The surface this antibody Fv covers is a patch of strands and loops rich in arginine, with two glutamates and several small hydrophobic side chains mixed in. It belongs to an AraC-type arabinose-binding/dimerisation domain-containing protein from Actinomycetes.

Target sequence: MLIRLDDPPAVANVGVGVHGTTGLRDVFELPDLWQLHLYGYAAELTVGDTTHAIRPGRVSLIPPGARVEYRYRGRSEHLYAHFSAPGRARRAAYP

Starting design: VH: QVQLQQSGAELVKPGASVKLSCKASGYTDTDDVIQWVKQRPGQGLEWIGEIVTGNGNTNYNQKFKGKATLTVDTSSSTAYMQLSSLTSEDSAVYYCANIFFLDNYWGQGTTLTVSS VL: DVVMTQTPLSLPVSLGDQASISCRSSQSLERSFGINYLHWYLQKPGQSPKLLIYKASKRYSGVPDRFSGSGSGTDFTLKISRVEAEDLGVYFCSQDDYLPITFGGGTKLEIK

A model of the two together, with the target as the first chain:
């Protein structure tokens, strides 16, 4: 059986993000990019009406077009990668 | 189930310092945010500050800077609040709590009496 | 600091009455997705505060449905549809959208 390989994601940005120094919250939305975060802090992440705990060492993967809100408790540092994924045929099935 | 167990009542003299403890037990994330709250009769509830147990980050109510010092010992899952230069205005019940993540865990409170 | 103003300070009731408590914040507590970071607690004599309503209108686990919260922005209301003896105590609102976290002055629910 042959295994097909998808095209690799195109990385747009990588780096270290620092938040929570001038304000205790941020709202983000990247309409065309996936967001991978590796967190070094404790915070609250809200997507829709669902709240998630952020902890050092946790990872999140946020799809394009998702609007998210972070509530920080001081200086908050994370590693990030923003990327596009070609051929996203895996759009969620509607119930 | 997480529980927050606070140290026992304290009777101290003006000018002294005291260190109150708040030990977490049960299953818990090591990176909780522990809040400290003061309650005097007739004064309501005052937020003193908070400490992130995983990295020691603190936020203080400006009113309590210089009065309160928050620390944590991660090996024992214990948060501490030191109150310095005590006066009768510091007599109160002090709570530790975890309320940022909607966990709704409050310690039982520690009564501090500063008696001249 | 965000000032939280509760009214009334004392609310005498008969068992079975409806009770209504108001909380007003000096700044809007409404954020993304229409979420309001306003919470309601009950403190019974000799006990620690217990969460009743979070994010303005959501009941905490185990809280009877006779408790309801409403409001948005700067104006919030806690209602008890039929007061029972176990509901007596001091109610306070709080906000945790801004630091320092601040609390209302409290409303004592007591028997007439």
């Amino acid at each position: 059986m042959l295994i097909r390989l998808d095209d690799p994601p195109a990385v747009a940005n990588v780096g270290v993000g620092v938040h929570g120094t001038t304000g205790l919250r941020d709202v983000f939305e990247l309409p065309d990019l996936w967001q991978l975060h590796l967190y070094g802090y404790a915070a609250e992440l809200t997507v829709g009406d669902t709240t998630h705990a952020i902890r050092p060492g946790r990872v999140s993967l946020i799809p394009p077009g998702a609007r998210v809100e972070y509530r920080y408790r001081g200086r908050s540092e994370h590693l990030y990668a923003h990327f596009s994924a070609p051929g996203r045929a895996r759009r969620a099935a509607y119930p | 189930q997480v529980q927050l167990q606070q140290s026992g009542a304290e009777l101290v003299k003006p000018g002294a310092s005291v260190k109150l403890s708040c030990k977490a037990s049960g299953y818990t994330d090591t990176d909780d945010v522990i809040q400290w709250v003061k309650q005097r009769p007739g004064q309501g509830l005052e937020w003193i500050g908070e400490i992130v147990t995983g990295n020691g980050n603190t936020n203080y109510n400006q009113k309590f800077k210089g009065k309160a010092t928050l620390t944590v010992d991660t090996s024992s899952s214990t948060a501490y609040m030191q109150l310095s230069s005590l006066t009768s205005e510091d007599s109160a019940v002090y709570y530790c709590a975890n309320i940022f993540f909607l966990d709704n865990y409050w310690g039982q409170g520690t009564t501090l009496t500063v008696s001249s | 600091d965000v000032v939280m103003t509760q009214t009334p300070l004392s609310l005498p009731v008969s068992l079975g009455d409806q009770a209504s408590i108001s909380c007003r914040s000096s700044q809007s507590l409404e954020r993304s997705f229409g979420i309001n970071y306003l919470h309601w607690y009950l403190q019974k004599p000799g006990q620690s505060p217990k969460l009743l309503i979070y994010k303005a209108s959501k009941r905490y686990s185990g809280v009877p449905d006779r408790f309801s919260g409403s409001g948005s922005g700067t104006d919030f209301t806690l209602k008890i549809s039929r007061v029972e003896a176990e509901d007596l105590g001091v109610y306070f609102c709080s906000q945790d959208d801004y630091l320092p976290i601040t609390f209302g002055g409290g409303t004592k629910l007591e028997i007439k």

The structures and binding outcomes here are all predictions, with no affinity measurements behind them. H: and L: mark the binder's heavy and light chains, each numbered sequentially, and residues without a prefix are the target's. Each round mutated the incumbent, the best design up to that point.

Round 1 combined H:aspartate 32 to threonine, L:aspartate 96 to arginine and L:leucine 99 to isoleucine. One would expect this variant to bind more weakly than the starting design, which stayed. H:Asp32 had formed a salt bridge with Arg55 and L:Asp96 another with Arg71, while L:Leu99 had rested against Leu24. The variant could not be placed reliably on the target. Losing two acids and adding a positive charge among arginines probably hurt, though no mutation was tested alone.

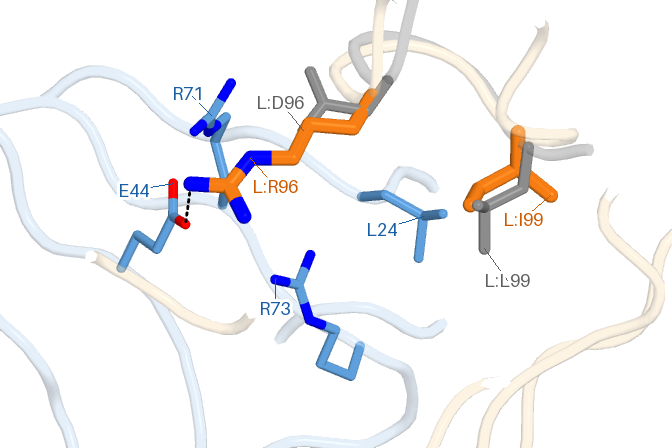
L:Asp96 to arginine and L:Leu99 to isoleucine near Leu24, Arg71 and Arg73, with old side chains gray, new ones orange and target residues blue. These views use one predicted model apiece and draw its polar contacts as dashes; the text counts only contacts that most of the models share.

Round 2 brought H:valine 52 to glutamine, L:serine 32 to glutamate and L:isoleucine 101 to aspartate. The variant performed better in the prediction and became the incumbent. The old residues had made little or no contact. Now H:Gln52 hydrogen-bonded to the Ala42 backbone, L:Glu32 lay against Val27 and paired with Arg67, and L:Asp101 paired with Arg73. Acids suit such a basic surface, but the credit belongs to the set.

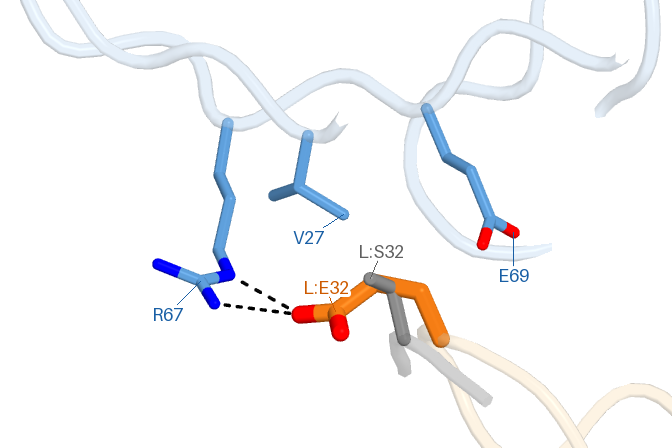
L:Ser32 to glutamate beside Val27, Arg67 and Glu69.

Round 3 tried L:glutamate 32 to serine, L:aspartate 97 to phenylalanine and L:aspartate 101 to threonine. With these included, the binder was predicted to underperform the incumbent, so they were dropped. The three acids had made salt bridges with Arg67, Arg25, Arg71 and Arg73. Without them no dependable binding pose emerged, which again suggested that complementary charge mattered.

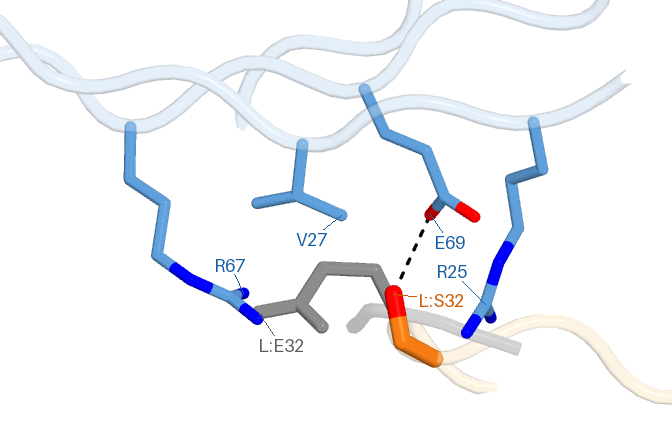
L:Glu32 to serine with Arg25, Val27, Arg67 and Glu69.

Round 4 changed L:tyrosine 98 to threonine in CDR-L3. One would expect about equally tight binding, and the incumbent stayed. The tyrosine had only grazed Arg25 and the threonine made no lasting contact, so the ring was apparently dispensable.

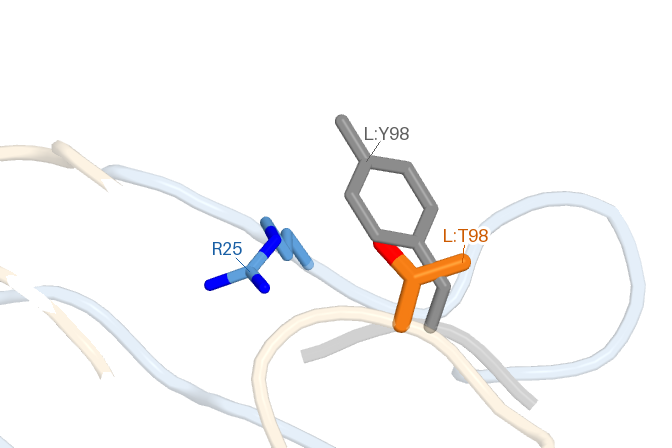
L:Tyr98 to threonine near Arg25.

Round 5 changed H:valine 33 to isoleucine in CDR-H1. This variant outperformed the incumbent in the model and replaced it. Valine had scarcely reached Ala42, whereas isoleucine, one carbon larger, packed against it. Filling that gap may have helped, although neighbouring contacts shifted too.

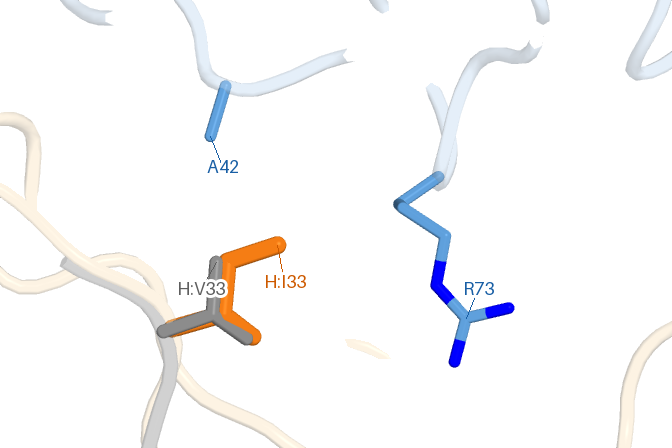
H:Val33 to isoleucine with Ala42 and Arg73.

Round 6 changed L:arginine 31 to serine in CDR-L1. With this mutation, the binder was predicted to outbind the incumbent, and it was carried forward. The arginine had held its positive charge close to Arg25. Serine kept contact with Arg25 and added a hydrogen bond to Glu69, while L:Phe33 settled onto Val27, Val68 and Glu69. Relief of charge repulsion is a likely explanation.

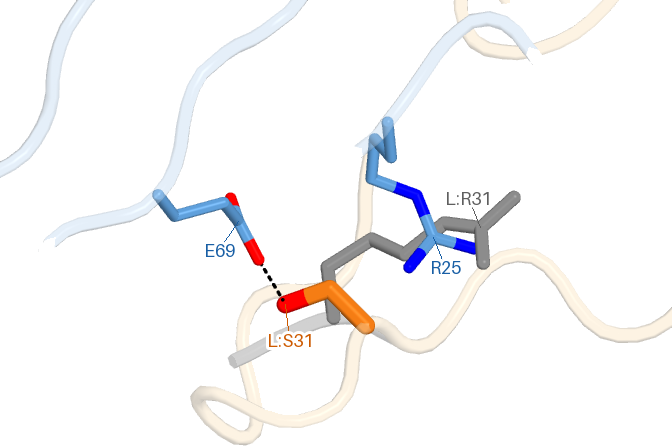
L:Arg31 to serine with Arg25 and Glu69.

Round 7 changed H:glutamine 52 to isoleucine in CDR-H2. Weaker binding would be expected, and glutamine was retained. Isoleucine packed against Ala42 and Pro56 but could not supply the hydrogen bond to the Ala42 backbone. That exposed backbone seemed to prefer a polar partner to extra hydrophobic contact.

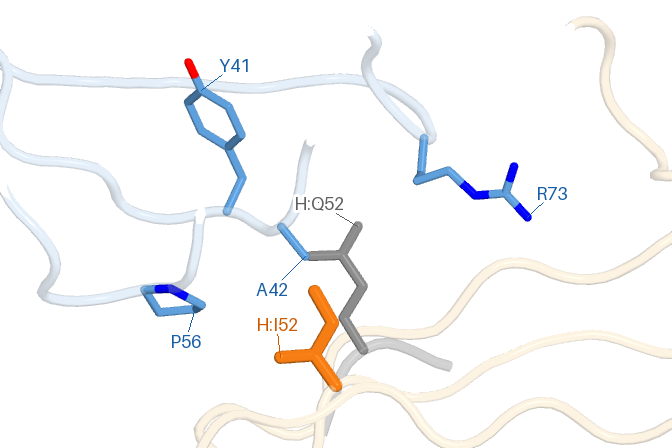
H:Gln52 to isoleucine with Tyr41, Ala42 and Pro56.

Round 8 changed H:phenylalanine 101 to tyrosine in CDR-H3. Its predicted performance was on par with the incumbent's, so it was not adopted. Phenylalanine had lain on Ala43, Glu44 and Ala53. Tyrosine covered similar ground and hydrogen-bonded to the backbone of Ala43 and Ile54. Those bonds may only have repaid the cost of taking a hydroxyl out of water.

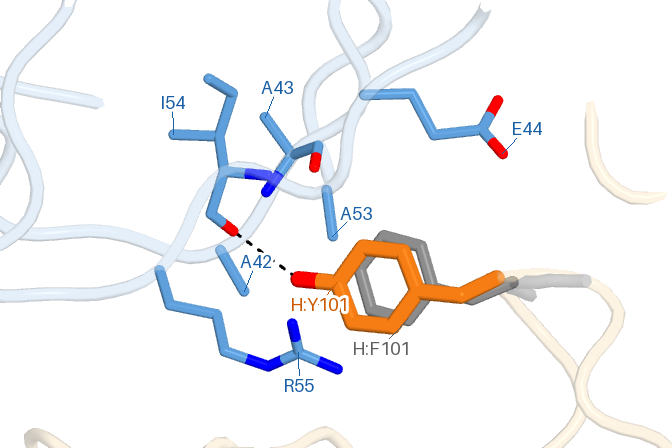
H:Phe101 to tyrosine with Ala43, Glu44, Ala53 and Ile54.

Round 9 returned H:isoleucine 33 to valine. With valine back, the binder was predicted to track the incumbent closely, and isoleucine stayed. Packing on Ala42 faded to a light touch, while L:Glu32 and L:Phe33 gained backbone hydrogen bonds to Glu69. Isoleucine's earlier advantage therefore seemed to depend on the rest of the interface, which now included L:Ser31.

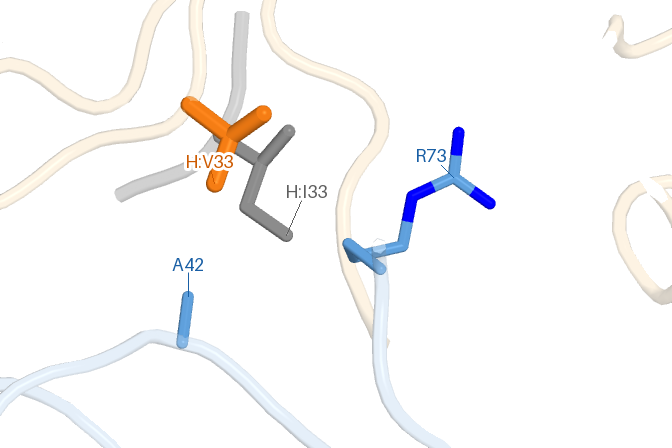
H:Ile33 to valine with Ala42 and Arg73.

Round 10 changed H:phenylalanine 100 to glutamine in CDR-H3. One would expect this variant to bind less tightly, and it was set aside. The ring had spanned Ala43, Glu44, Arg71 and Arg73, but glutamine reached only Arg73. A broad aromatic face can lie against the hydrocarbon parts of charged side chains, and a slimmer amide probably covered too little.

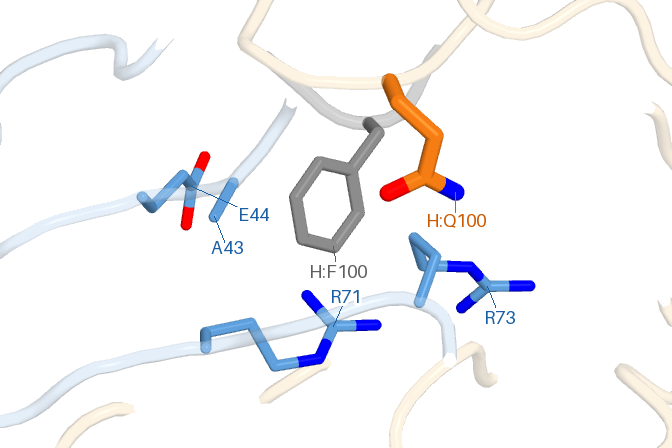
H:Phe100 to glutamine with Ala43, Glu44, Arg71 and Arg73.

Round 11 changed H:aspartate 31 to glutamine in CDR-H1. The variant performed about as well as the incumbent in the model and was not kept. Aspartate had touched Arg55 and hydrogen-bonded to it through its own backbone, while glutamine just brushed Arg55 and Pro56. This acid had made no salt bridge, which may explain why it was replaceable.

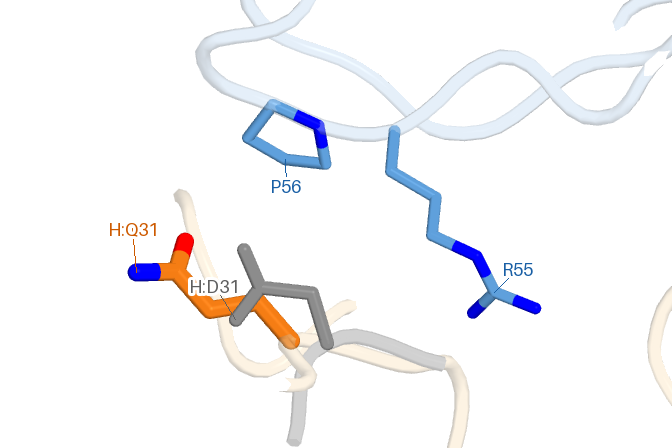
H:Asp31 to glutamine with Arg55 and Pro56.

Round 12 changed L:glutamate 32 to isoleucine in CDR-L1. With this mutation, the binder was predicted to fall far behind the incumbent, so glutamate stayed. By then the glutamate was pairing with Arg25 and packing on Val27, despite sitting near the like-charged Glu69. Isoleucine kept only the Val27 contact, and L:Phe33 lost touch with Thr46. Hydrophobic packing apparently could not replace an acid within reach of Arg25 and Arg67.

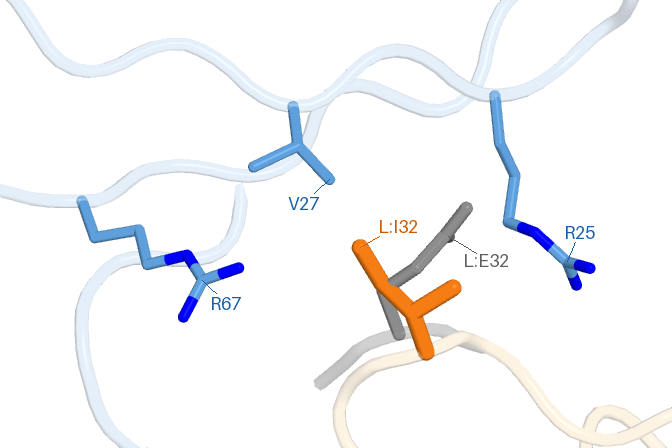
L:Glu32 to isoleucine with Arg25, Val27 and Arg67.

Round 13 changed L:phenylalanine 33 to tyrosine, also in CDR-L1. One would expect looser binding, and phenylalanine remained. Both rings contacted Thr46, Arg67, Val68 and Glu69. Tyrosine added hydrogen bonds to the backbone of Gly48 and Arg67, but it lost Val27, as did L:Glu32. Accommodating the hydroxyl may have pulled the loop away from that hydrophobic contact.

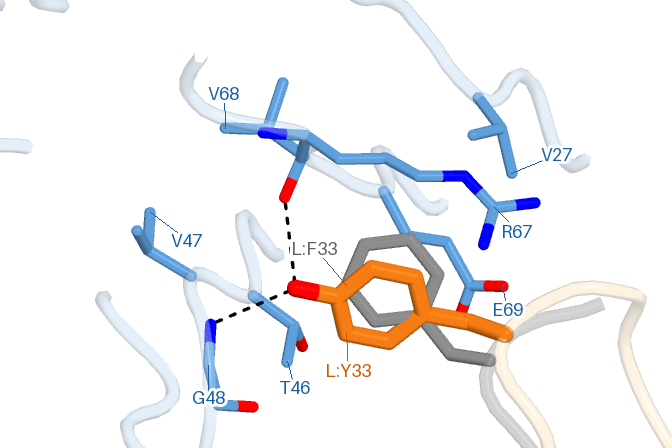
L:Phe33 to tyrosine with Val27, Thr46, Gly48, Arg67, Val68 and Glu69.

Round 14 changed H:glutamate 50 to tryptophan in CDR-H2. Its predicted performance was worse than the incumbent's, and it was discarded. Tryptophan still lay against Arg73 but gave up the salt bridge, and nearby H:Gln52 lost its hold on Ala42. The bulky ring probably crowded its neighbour while offering Arg73 no polar partner.

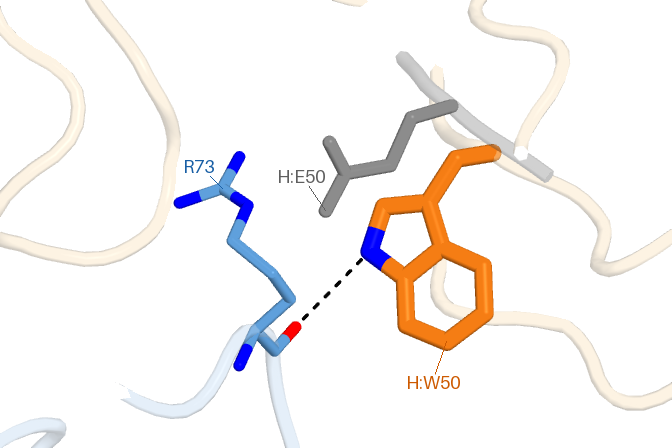
H:Glu50 to tryptophan beside Arg73.

Round 15 paired H:glutamate 50 to glutamine with L:alanine 56 to glycine. With both included, the binder was predicted to outbind the incumbent, and it took over. H:Gln50 exchanged the salt bridge for hydrogen bonds to both the side chain and the backbone of Arg73. An amide can donate as well as accept hydrogen bonds, which may suit this spot. Neither L:Ala56 nor L:Gly56 made steady contact with the target, but an indirect contribution could not be excluded.

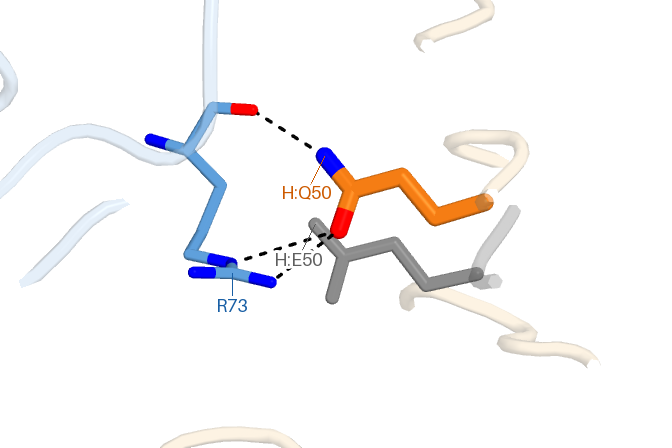
H:Glu50 to glutamine beside Arg73.

That variant was the best overall, predicted to bind far better than the starting design and with a confidently modelled interface. It carried H:Ile33, H:Gln50, H:Gln52, L:Ser31, L:Glu32, L:Gly56 and L:Asp101.

Final design: VH: QVQLQQSGAELVKPGASVKLSCKASGYTDTDDIIQWVKQRPGQGLEWIGQIQTGNGNTNYNQKFKGKATLTVDTSSSTAYMQLSSLTSEDSAVYYCANIFFLDNYWGQGTTLTVSS VL: DVVMTQTPLSLPVSLGDQASISCRSSQSLESEFGINYLHWYLQKPGQSPKLLIYKGSKRYSGVPDRFSGSGSGTDFTLKISRVEAEDLGVYFCSQDDYLPDTFGGGTKLEIK

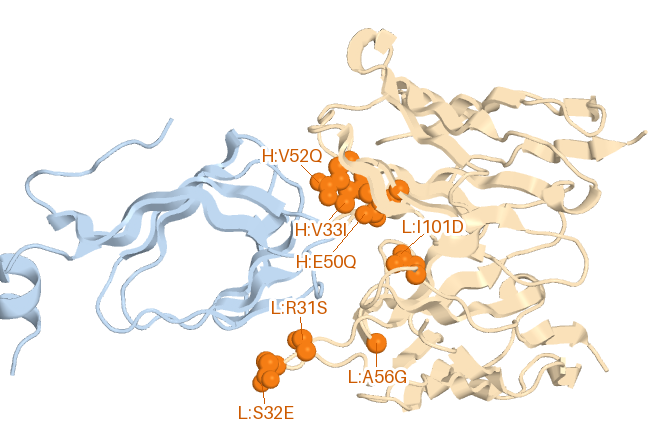
The final complex, with the target pale blue, the binder pale orange and side chains that differ from the start as orange spheres.

For this target, the predictions favor acids facing the arginines: H:Asp32 at Arg55, L:Asp96 at Arg71, L:Asp97 at Arg25 and L:Asp101 at Arg73, though these were only tested in groups. The clearest single case was L:Glu32, even though its salt bridge came and went and was absent from the final model. They also favor amides at H:50 and H:52 to meet Arg73 and the Ala42 backbone, and a small polar residue at L:31. Aromatic rings carry the packing, with phenylalanine preferred at H:100 and L:33, and either phenylalanine or tyrosine acceptable at H:101. H:31 and L:98 tolerated the changes tried, and isoleucine's edge at H:33 depended on context.

The predictions argue against positive charge beside the arginines, stripping out several salt-bridging acids, hydrophobic replacements at L:32 or H:52, and bulk at H:50. An added hydrogen bond is not automatically a gain either, as both phenylalanine to tyrosine mutations showed.